Designing a small binder for a DUF1318 protein

Let's begin with an arginine. It stands on a helix of our target, a DUF1318 domain-containing protein from Sphingomonadales, and offers a binder two things: a long stem to rest against and a positive tip to pair with. Every structure and outcome here is computed, so these are a model's forecasts of binding and nothing has been measured.

Here is the target: MASLFRKSVAAFGIAGAMLALGAGSAAFAQNRDPAYAAARAAGQVGEQTDGYLGVVGNASPDVRAMVKDLNNKRRAVYTEKAAGKSTIEEYAFATACRLILETRPGEKYQAPDGSWKTRDGGAPVRDPRCP

And here is the starting minibinder: QETLADRLFEYLARNAGVTLTREEYKKAPPERKKLIGIYLDIVAEENGIDVKFFTLSDLSDEERDRLWKEIQ

Computed backbone of the complex, before any changes:
Amino acid sequence: MASLFRKSVAAFGIAGAMLALGAGSAAFAQNRDPAYAAARAAGQVGEQTDGYLGVVGNASPDVRAMVKDLNNKRRAVYTEKAAGKSTIEEYAFATACRLILETRPGEKYQAPDGSWKTRDGGAPVRDPRCP
Amino acid sequence: QETLADRLFEYLARNAGVTLTREEYKKAPPERKKLIGIYLDIVAEENGIDVKFFTLSDLSDEERDRLWKEIQ
């Protein structure tokens, strides 16, 4: 039986990739929470350089509460994952480098100078230390 | 004289799409190496790759041998 093509070229496995992120991304709530997805799509929240979600401009009390709850969950994950290898801050910074790359067009992210930028079709502006 | 750490780096970087060479990694200052290692472990977890930089010293001989075979 001939080996199937490496499915990576037919990489409309975007649906598969989203499914694969579910377990590892629970604290980041990226693919499971409609309110979170809507807030990102509307540019109301964005990825900060420090690994936590930030509110962009004015936001409803519900959006602010969601951000606070999500960041509590992220901190717990960073505390667990950093144990025995780094500070929580170092782990969170490395995670921010990855999360900012994963922002979708139209979503907000924080550039190294602290300004909010909208992701376009090109590479985001990341801290020079990011791999 | 390729080490397990060298092989692990190349395996993870290849699977993660990171363009850093093994030589660039080996020459990096300690804080830089730490950041790269954390980043690669994050990307490995995203992709379901079971291999971690920060657990190499904790492996038994059997686990180490299995890892060598896995990252061939």

The binder has 72 residues, so higher numbers belong to the target, and lower ones are the binder's unless I say otherwise. Our arginine is Arg98. The binder's third helix surrounds it with Tyr39, Ile42, Val43 and Glu46, while Leu35 and Ile38 cover a nonpolar patch around Ala94. Each new design is made from, and compared with, the best so far, which I call the working design.

We first put leucine in place of Tyr39 and tyrosine in place of Glu46, and the result scores far below the start. Tyr39 lay against Cys97, Arg98 and Pro131, and Glu46 formed a salt bridge with Arg98. The model cannot place this variant reliably, so its new contacts are unknown.

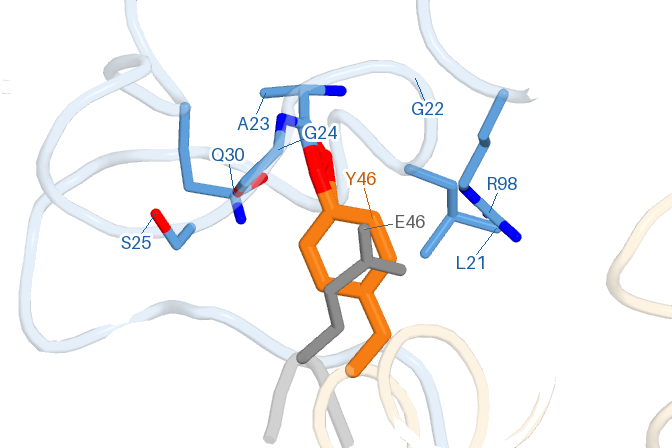
Tyrosine in place of Glu46 near target Gln30 and Arg98, with the old side chain gray, the new one orange and target residues blue. Only one of the repeated predictions is pictured each time, with dashes for its possible hydrogen bonds; a bond that most other predictions lack is treated as absent in the text.

Next come tryptophan in place of Lys34, glutamine in place of Leu35, and glutamate in place of both Tyr39 and Phe54. By the model, this design is far less likely to bind. No dependable structure emerges, but it gives up Lys34's salt bridge to Glu90 and makes three packing side chains more polar.

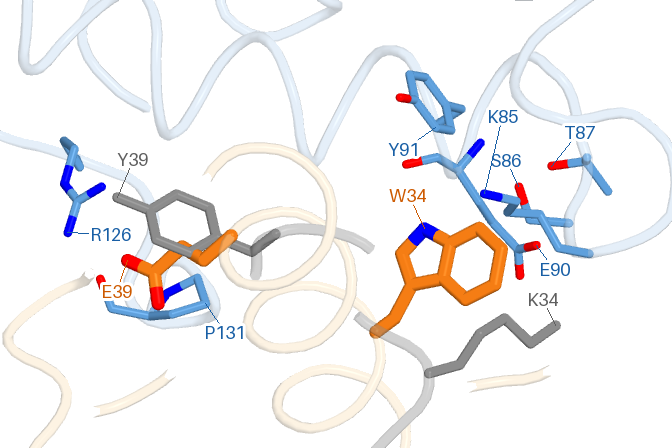
Glutamate in place of Tyr39 and tryptophan in place of Lys34, overlaid on the earlier pose by target Glu90 and Pro131.

With tyrosine in place of Arg32, leucine in place of Tyr39, and glutamate in place of Leu35 and Val43, the design badly underperforms in silico. Its placement is again uncertain. Leu35 sat on Phe93 and Ala94, where a charge is probably unwelcome, though any of the mutations could contribute.

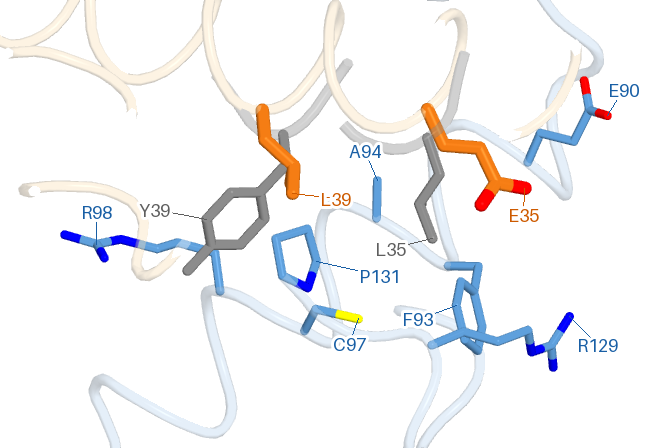
Leucine in place of Tyr39 and glutamate in place of Leu35, overlaid on the earlier pose by target Phe93, Ala94 and Arg98.

Methionine in place of Ile38 and tryptophan in place of Ile42 come out far behind in the prediction. Both isoleucines nestled against Tyr91 and Ala94. There may be too little room for the replacements, although we have no trustworthy pose to check.

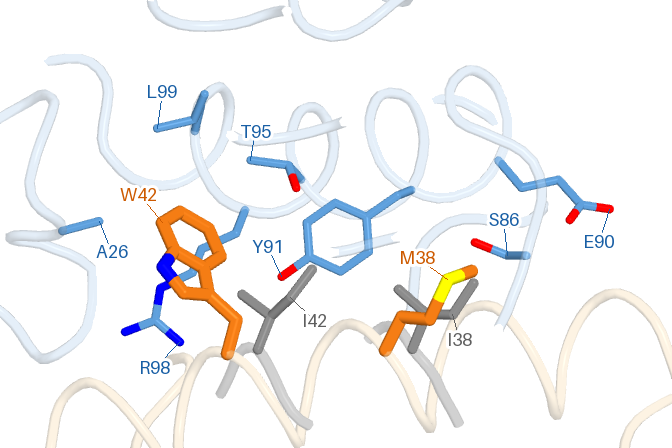
Tryptophan in place of Ile42 and methionine in place of Ile38, with target Tyr91, Thr95 and Arg98.

Now take glycine in place of Arg32 and arginine in place of Lys34. This scores below the working design. Arg34 keeps the salt bridge to Glu90, but Gly32 loses the hydrogen bond to Arg129's backbone, and the binder shifts. Glycine, which also tends to loosen helices, is the likelier cause.

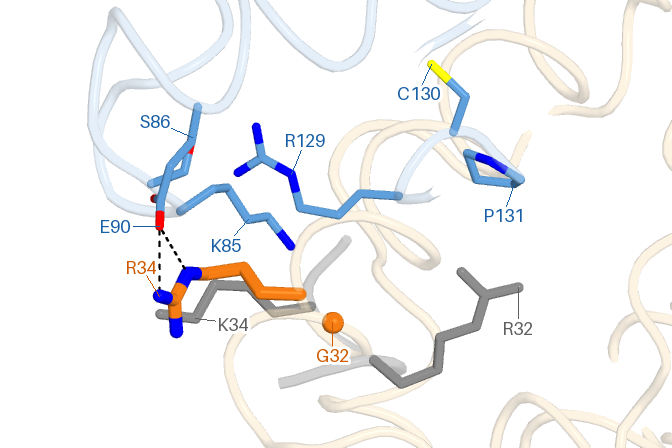
Arginine in place of Lys34 and glycine in place of Arg32, with target Glu90 and Arg129.

Valine in place of both Lys34 and Leu35 underperforms in silico. Val34 touches Glu90 without a salt bridge, and Val35 keeps leucine's partners, but the binder moves and Ile42 leaves Ala94.

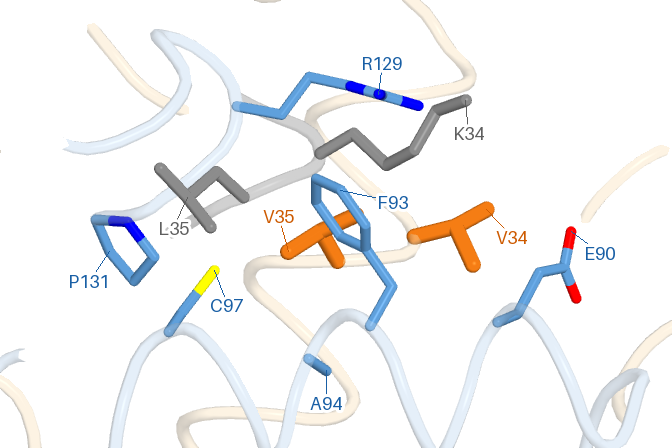
Valine in place of Leu35 and Lys34 near target Glu90 and Phe93, with the old binder overlaid on the new pose.

Another design has methionine in place of Ile36, glycine in place of Asp41, and lysine in place of Val43 and Glu46. It comes out far behind in the prediction. In a shifted pose, Lys46 hydrogen bonds to the target's Gln30 but sets a positive charge beside Arg98, plausibly turning attraction into repulsion.

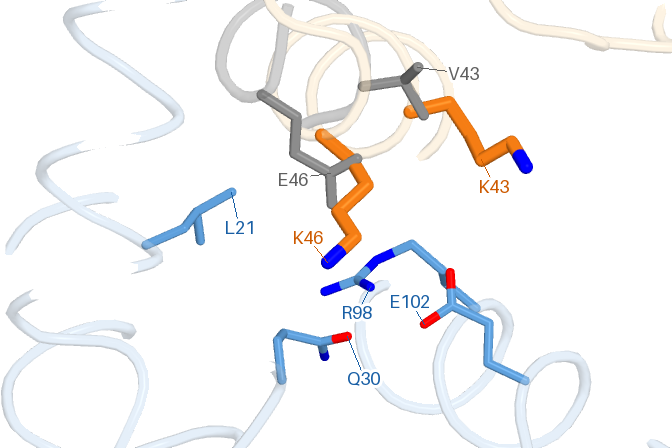
Lysine in place of Glu46 and Val43 near target Gln30 and Arg98, with the old binder overlaid on the new pose.

Phenylalanine in place of Tyr39, lysine in place of Ile42, and leucine in place of Asp41 and Glu46 make binding far less likely, by the model. It finds no convincing arrangement. Removing Arg98's acidic partner while adding a positive charge nearby may be the trouble.

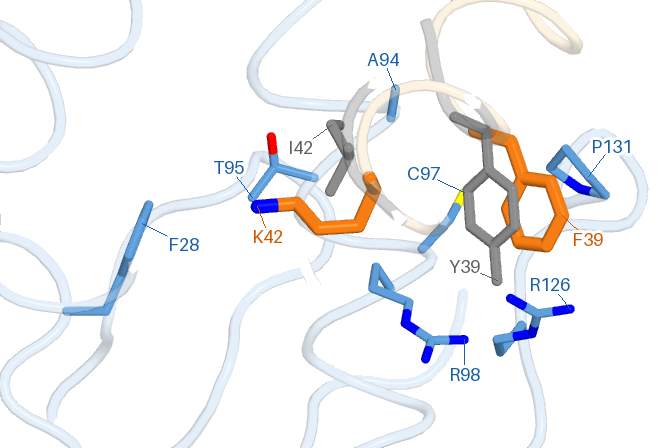
Phenylalanine in place of Tyr39 and lysine in place of Ile42, overlaid on the earlier pose by target Thr95, Arg98 and Pro131.

What about valine in place of both Lys34 and Ile38? It scores about level, and we keep the starting design. Val38 still covers Tyr91 and Ala94, while Val34 retains only Ser86. The Glu90 salt bridge therefore looks dispensable, which suggests that shortening Leu35 hurt the earlier valine pair.

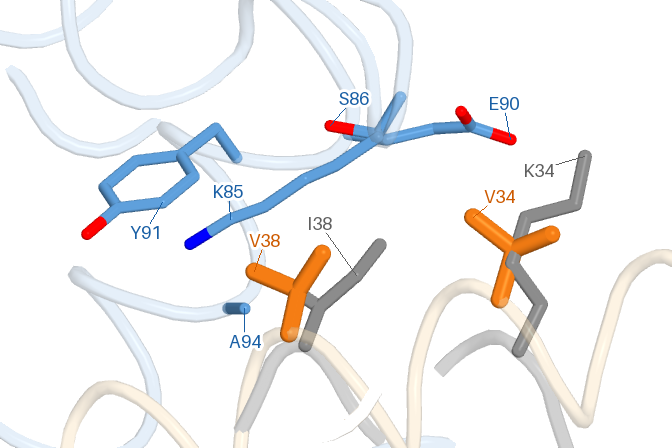
Valine in place of Ile38 and Lys34, with target Ser86, Glu90, Tyr91 and Ala94.

We then try tyrosine in place of Arg32, tryptophan in place of Leu35, valine in place of Tyr39 and glutamine in place of Phe54. The design scores far below the start. The first three all find contacts, but Gln54 lets go of Lys85, and the binder shifts, taking Ile38 off Tyr91 and Ala94. The new packing apparently cannot replace the old.

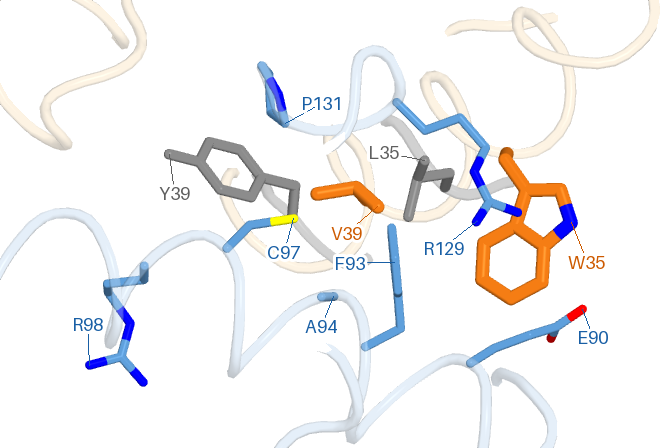
Valine in place of Tyr39 and tryptophan in place of Leu35, with target Phe93, Ala94 and Pro131.

Tryptophan in place of Asp41, with lysine in place of Glu46, underperforms heavily in silico. As the pose shifts, Trp41 gains packing against Lys85 and Tyr91, and Lys46 pairs with Glu102. Yet that lysine again sits near Arg98, whose charge seems the more important one to satisfy.

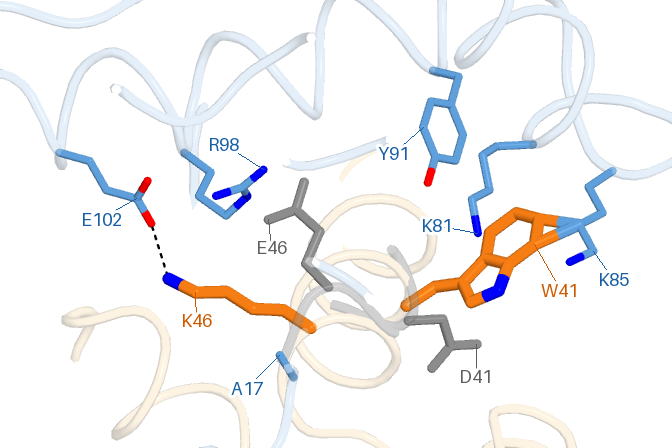
Lysine in place of Glu46 and tryptophan in place of Asp41 near target Lys85, Arg98 and Glu102, with the old binder overlaid on the new pose.

Valine in place of Ile42, with aspartate in place of Lys52, outperforms the start in silico. Val42 keeps Thr95 and Arg98 while releasing Tyr91 and Ala94. In a binder loop, Lys52 had no lasting contact, whereas Asp52 forms a salt bridge with Lys85. That charge reversal is a tempting explanation, but the mutations came together, and Asn15 and Leu20 gain contacts too. Both mutations enter the working design.

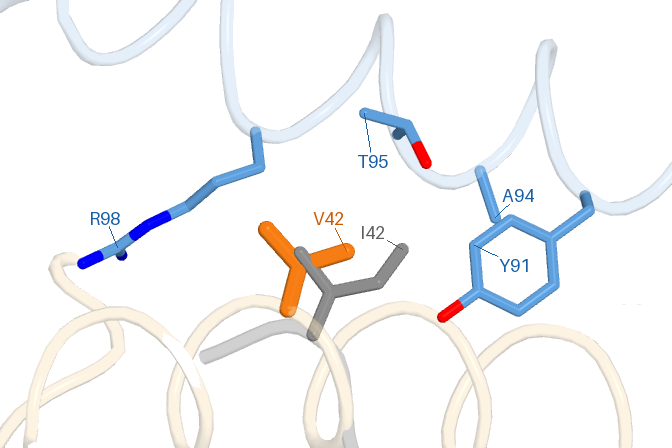
Valine in place of Ile42, with target Tyr91, Ala94, Thr95 and Arg98.

From there, tryptophan in place of Val18 and serine in place of Ile38 come out behind in the prediction. Trp18 meets Pro131 just as valine did. The pose shifts, and Ser38 keeps Tyr91 but loses Ala94, perhaps being too small and polar for that patch.

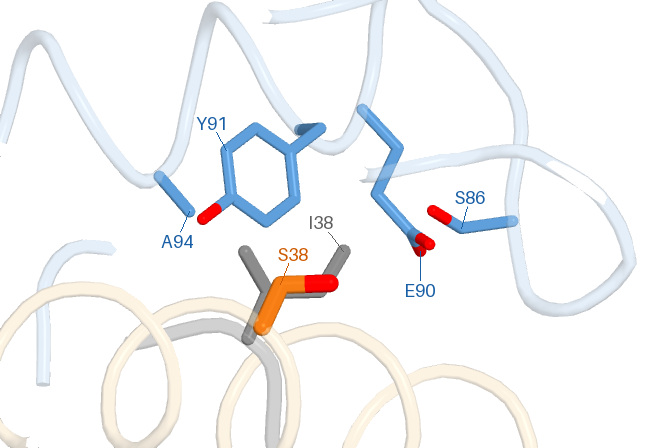
Serine in place of Ile38, with target Tyr91 and Ala94.

With aspartate in place of Tyr39 and isoleucine in place of Asp41, the design is far less likely to bind, by the model. We get no reliable complex. Gone are the ring against Cys97, Arg98 and Pro131, and the salt bridge that Asp41 makes with Lys85 in the working design.

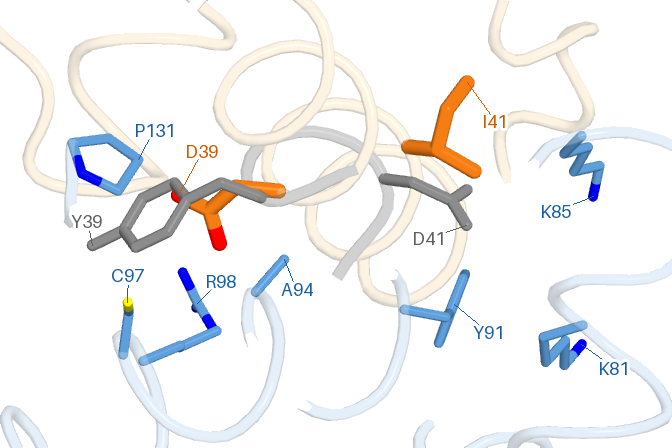
Aspartate in place of Tyr39 and isoleucine in place of Asp41, with target Lys85, Cys97, Arg98 and Pro131.

Leucine in place of Ala16 and glutamate in place of Asp52 score below the working design. Leu16, in the first helix, keeps a backbone hydrogen bond to Arg98, and Glu52 still pairs with Lys85. The cost may lie elsewhere, since the binder shifts, Asn15 loses its bond to Arg98, and Val18 and Leu20 leave Pro131.

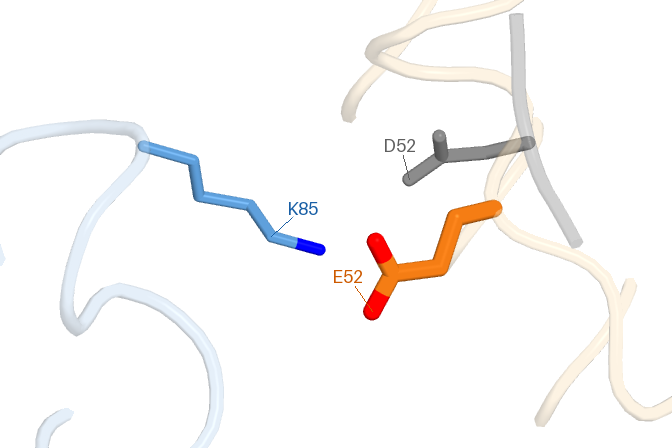
Glutamate in place of Asp52 near target Lys85, with the old binder overlaid on the new pose.

Now consider lysine in place of Asn15, tryptophan in place of Tyr25, valine in place of Ile36 and isoleucine in place of Phe53. This comes out ahead in the prediction and becomes the working design. Their own contacts don't explain why: Lys15 gives up the backbone bond to Arg98, Val36 only grazes Pro131, and the other two have no settled target contact. The effect may be indirect, as Tyr39 gains a hydrogen bond to Arg126 and Leu35 returns to Ala94.

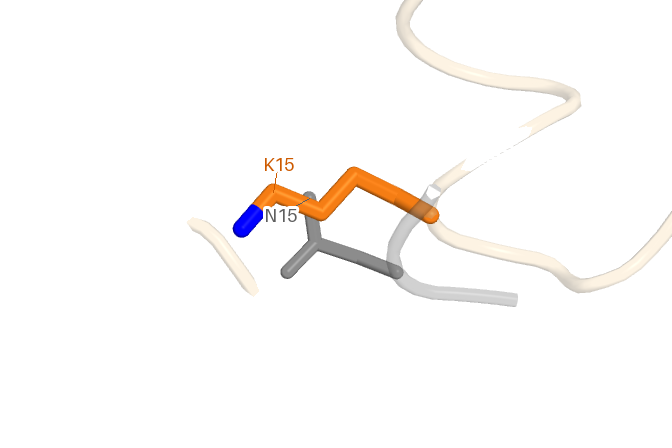
Lysine in place of Asn15, with no target residue near enough to draw.

Tryptophan in place of Lys15, aspartate in place of Ala16, leucine in place of Ile38 and phenylalanine in place of Val42 score far below the working design. Asp16 gains a salt bridge to Arg98, and Phe42 reaches the target's Phe28 and Leu99. But the binder shifts, Leu38 misses Ala94, and Tyr39 loses Arg126. Bulk at position 42 is again a suspect.

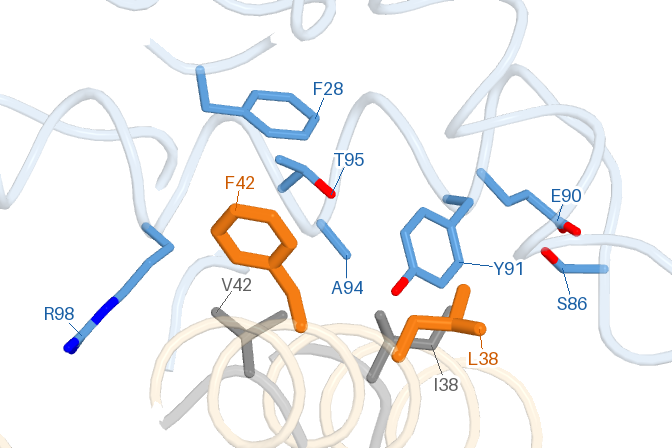
Leucine in place of Ile38 and phenylalanine in place of Val42, with target Phe28, Tyr91 and Arg98.

Glutamate in place of Arg32, tryptophan in place of Val36, glutamine in place of Asp41 and aspartate in place of Glu45 underperform in silico. In an altered pose, Glu32 and Trp36 reach the target's Phe5. That apparently fails to repay the lost hydrogen bond to Arg129 and the lost salt bridges from Asp41 to Lys85 and Glu45 to Lys81.

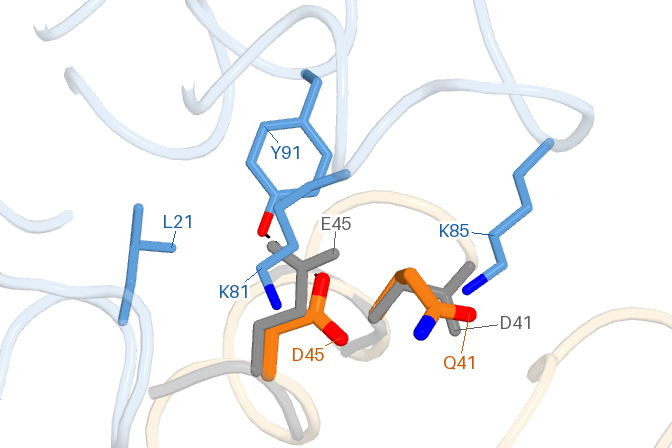
Aspartate in place of Glu45 and glutamine in place of Asp41 near target Lys81, Lys85 and Tyr91, with the old binder overlaid on the new pose.

The best design overall thus carries Lys15, Trp25, Val36, Val42, Asp52 and Ile53. It scores far above the start, and the model is confident of its interface.

Here is its sequence: QETLADRLFEYLARKAGVTLTREEWKKAPPERKKLVGIYLDVVAEENGIDVDIFTLSDLSDEERDRLWKEIQ

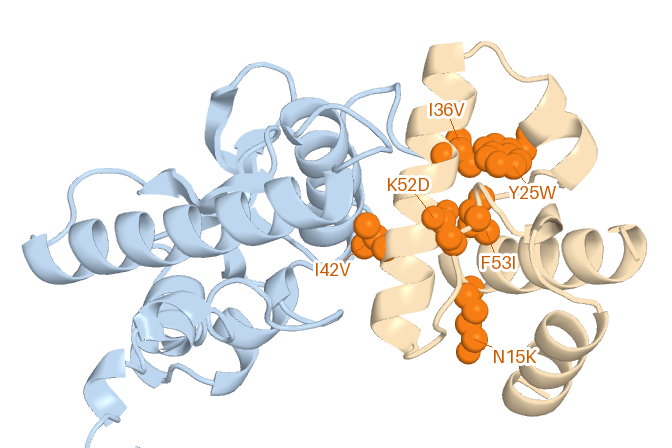
The whole final complex, with the target pale blue, the binder pale orange and side chains that differ from the start as orange spheres.

So what does this target want? Since mutations always came in groups, the answer is an inference. The predictions favor a helix with a closely fitted nonpolar face: leucine at binder position 35 against Phe93 and Ala94, isoleucine or valine at 38 against Tyr91 and Ala94, and compact side chains at 42 and 43 beside Arg98. They favor tyrosine at 39, as every design replacing it falls far behind.

Around that face, they favor acids opposite the target's positive charges, with Glu46 for Arg98, Glu45 for Lys81, and Asp41 and Asp52 for Lys85, plus Arg32 reaching the backbone of Arg129. Position 34 appears more forgiving. They disfavor polar replacements in the nonpolar face, large rings at 42, and lysine at 46, beside the arginine where we began.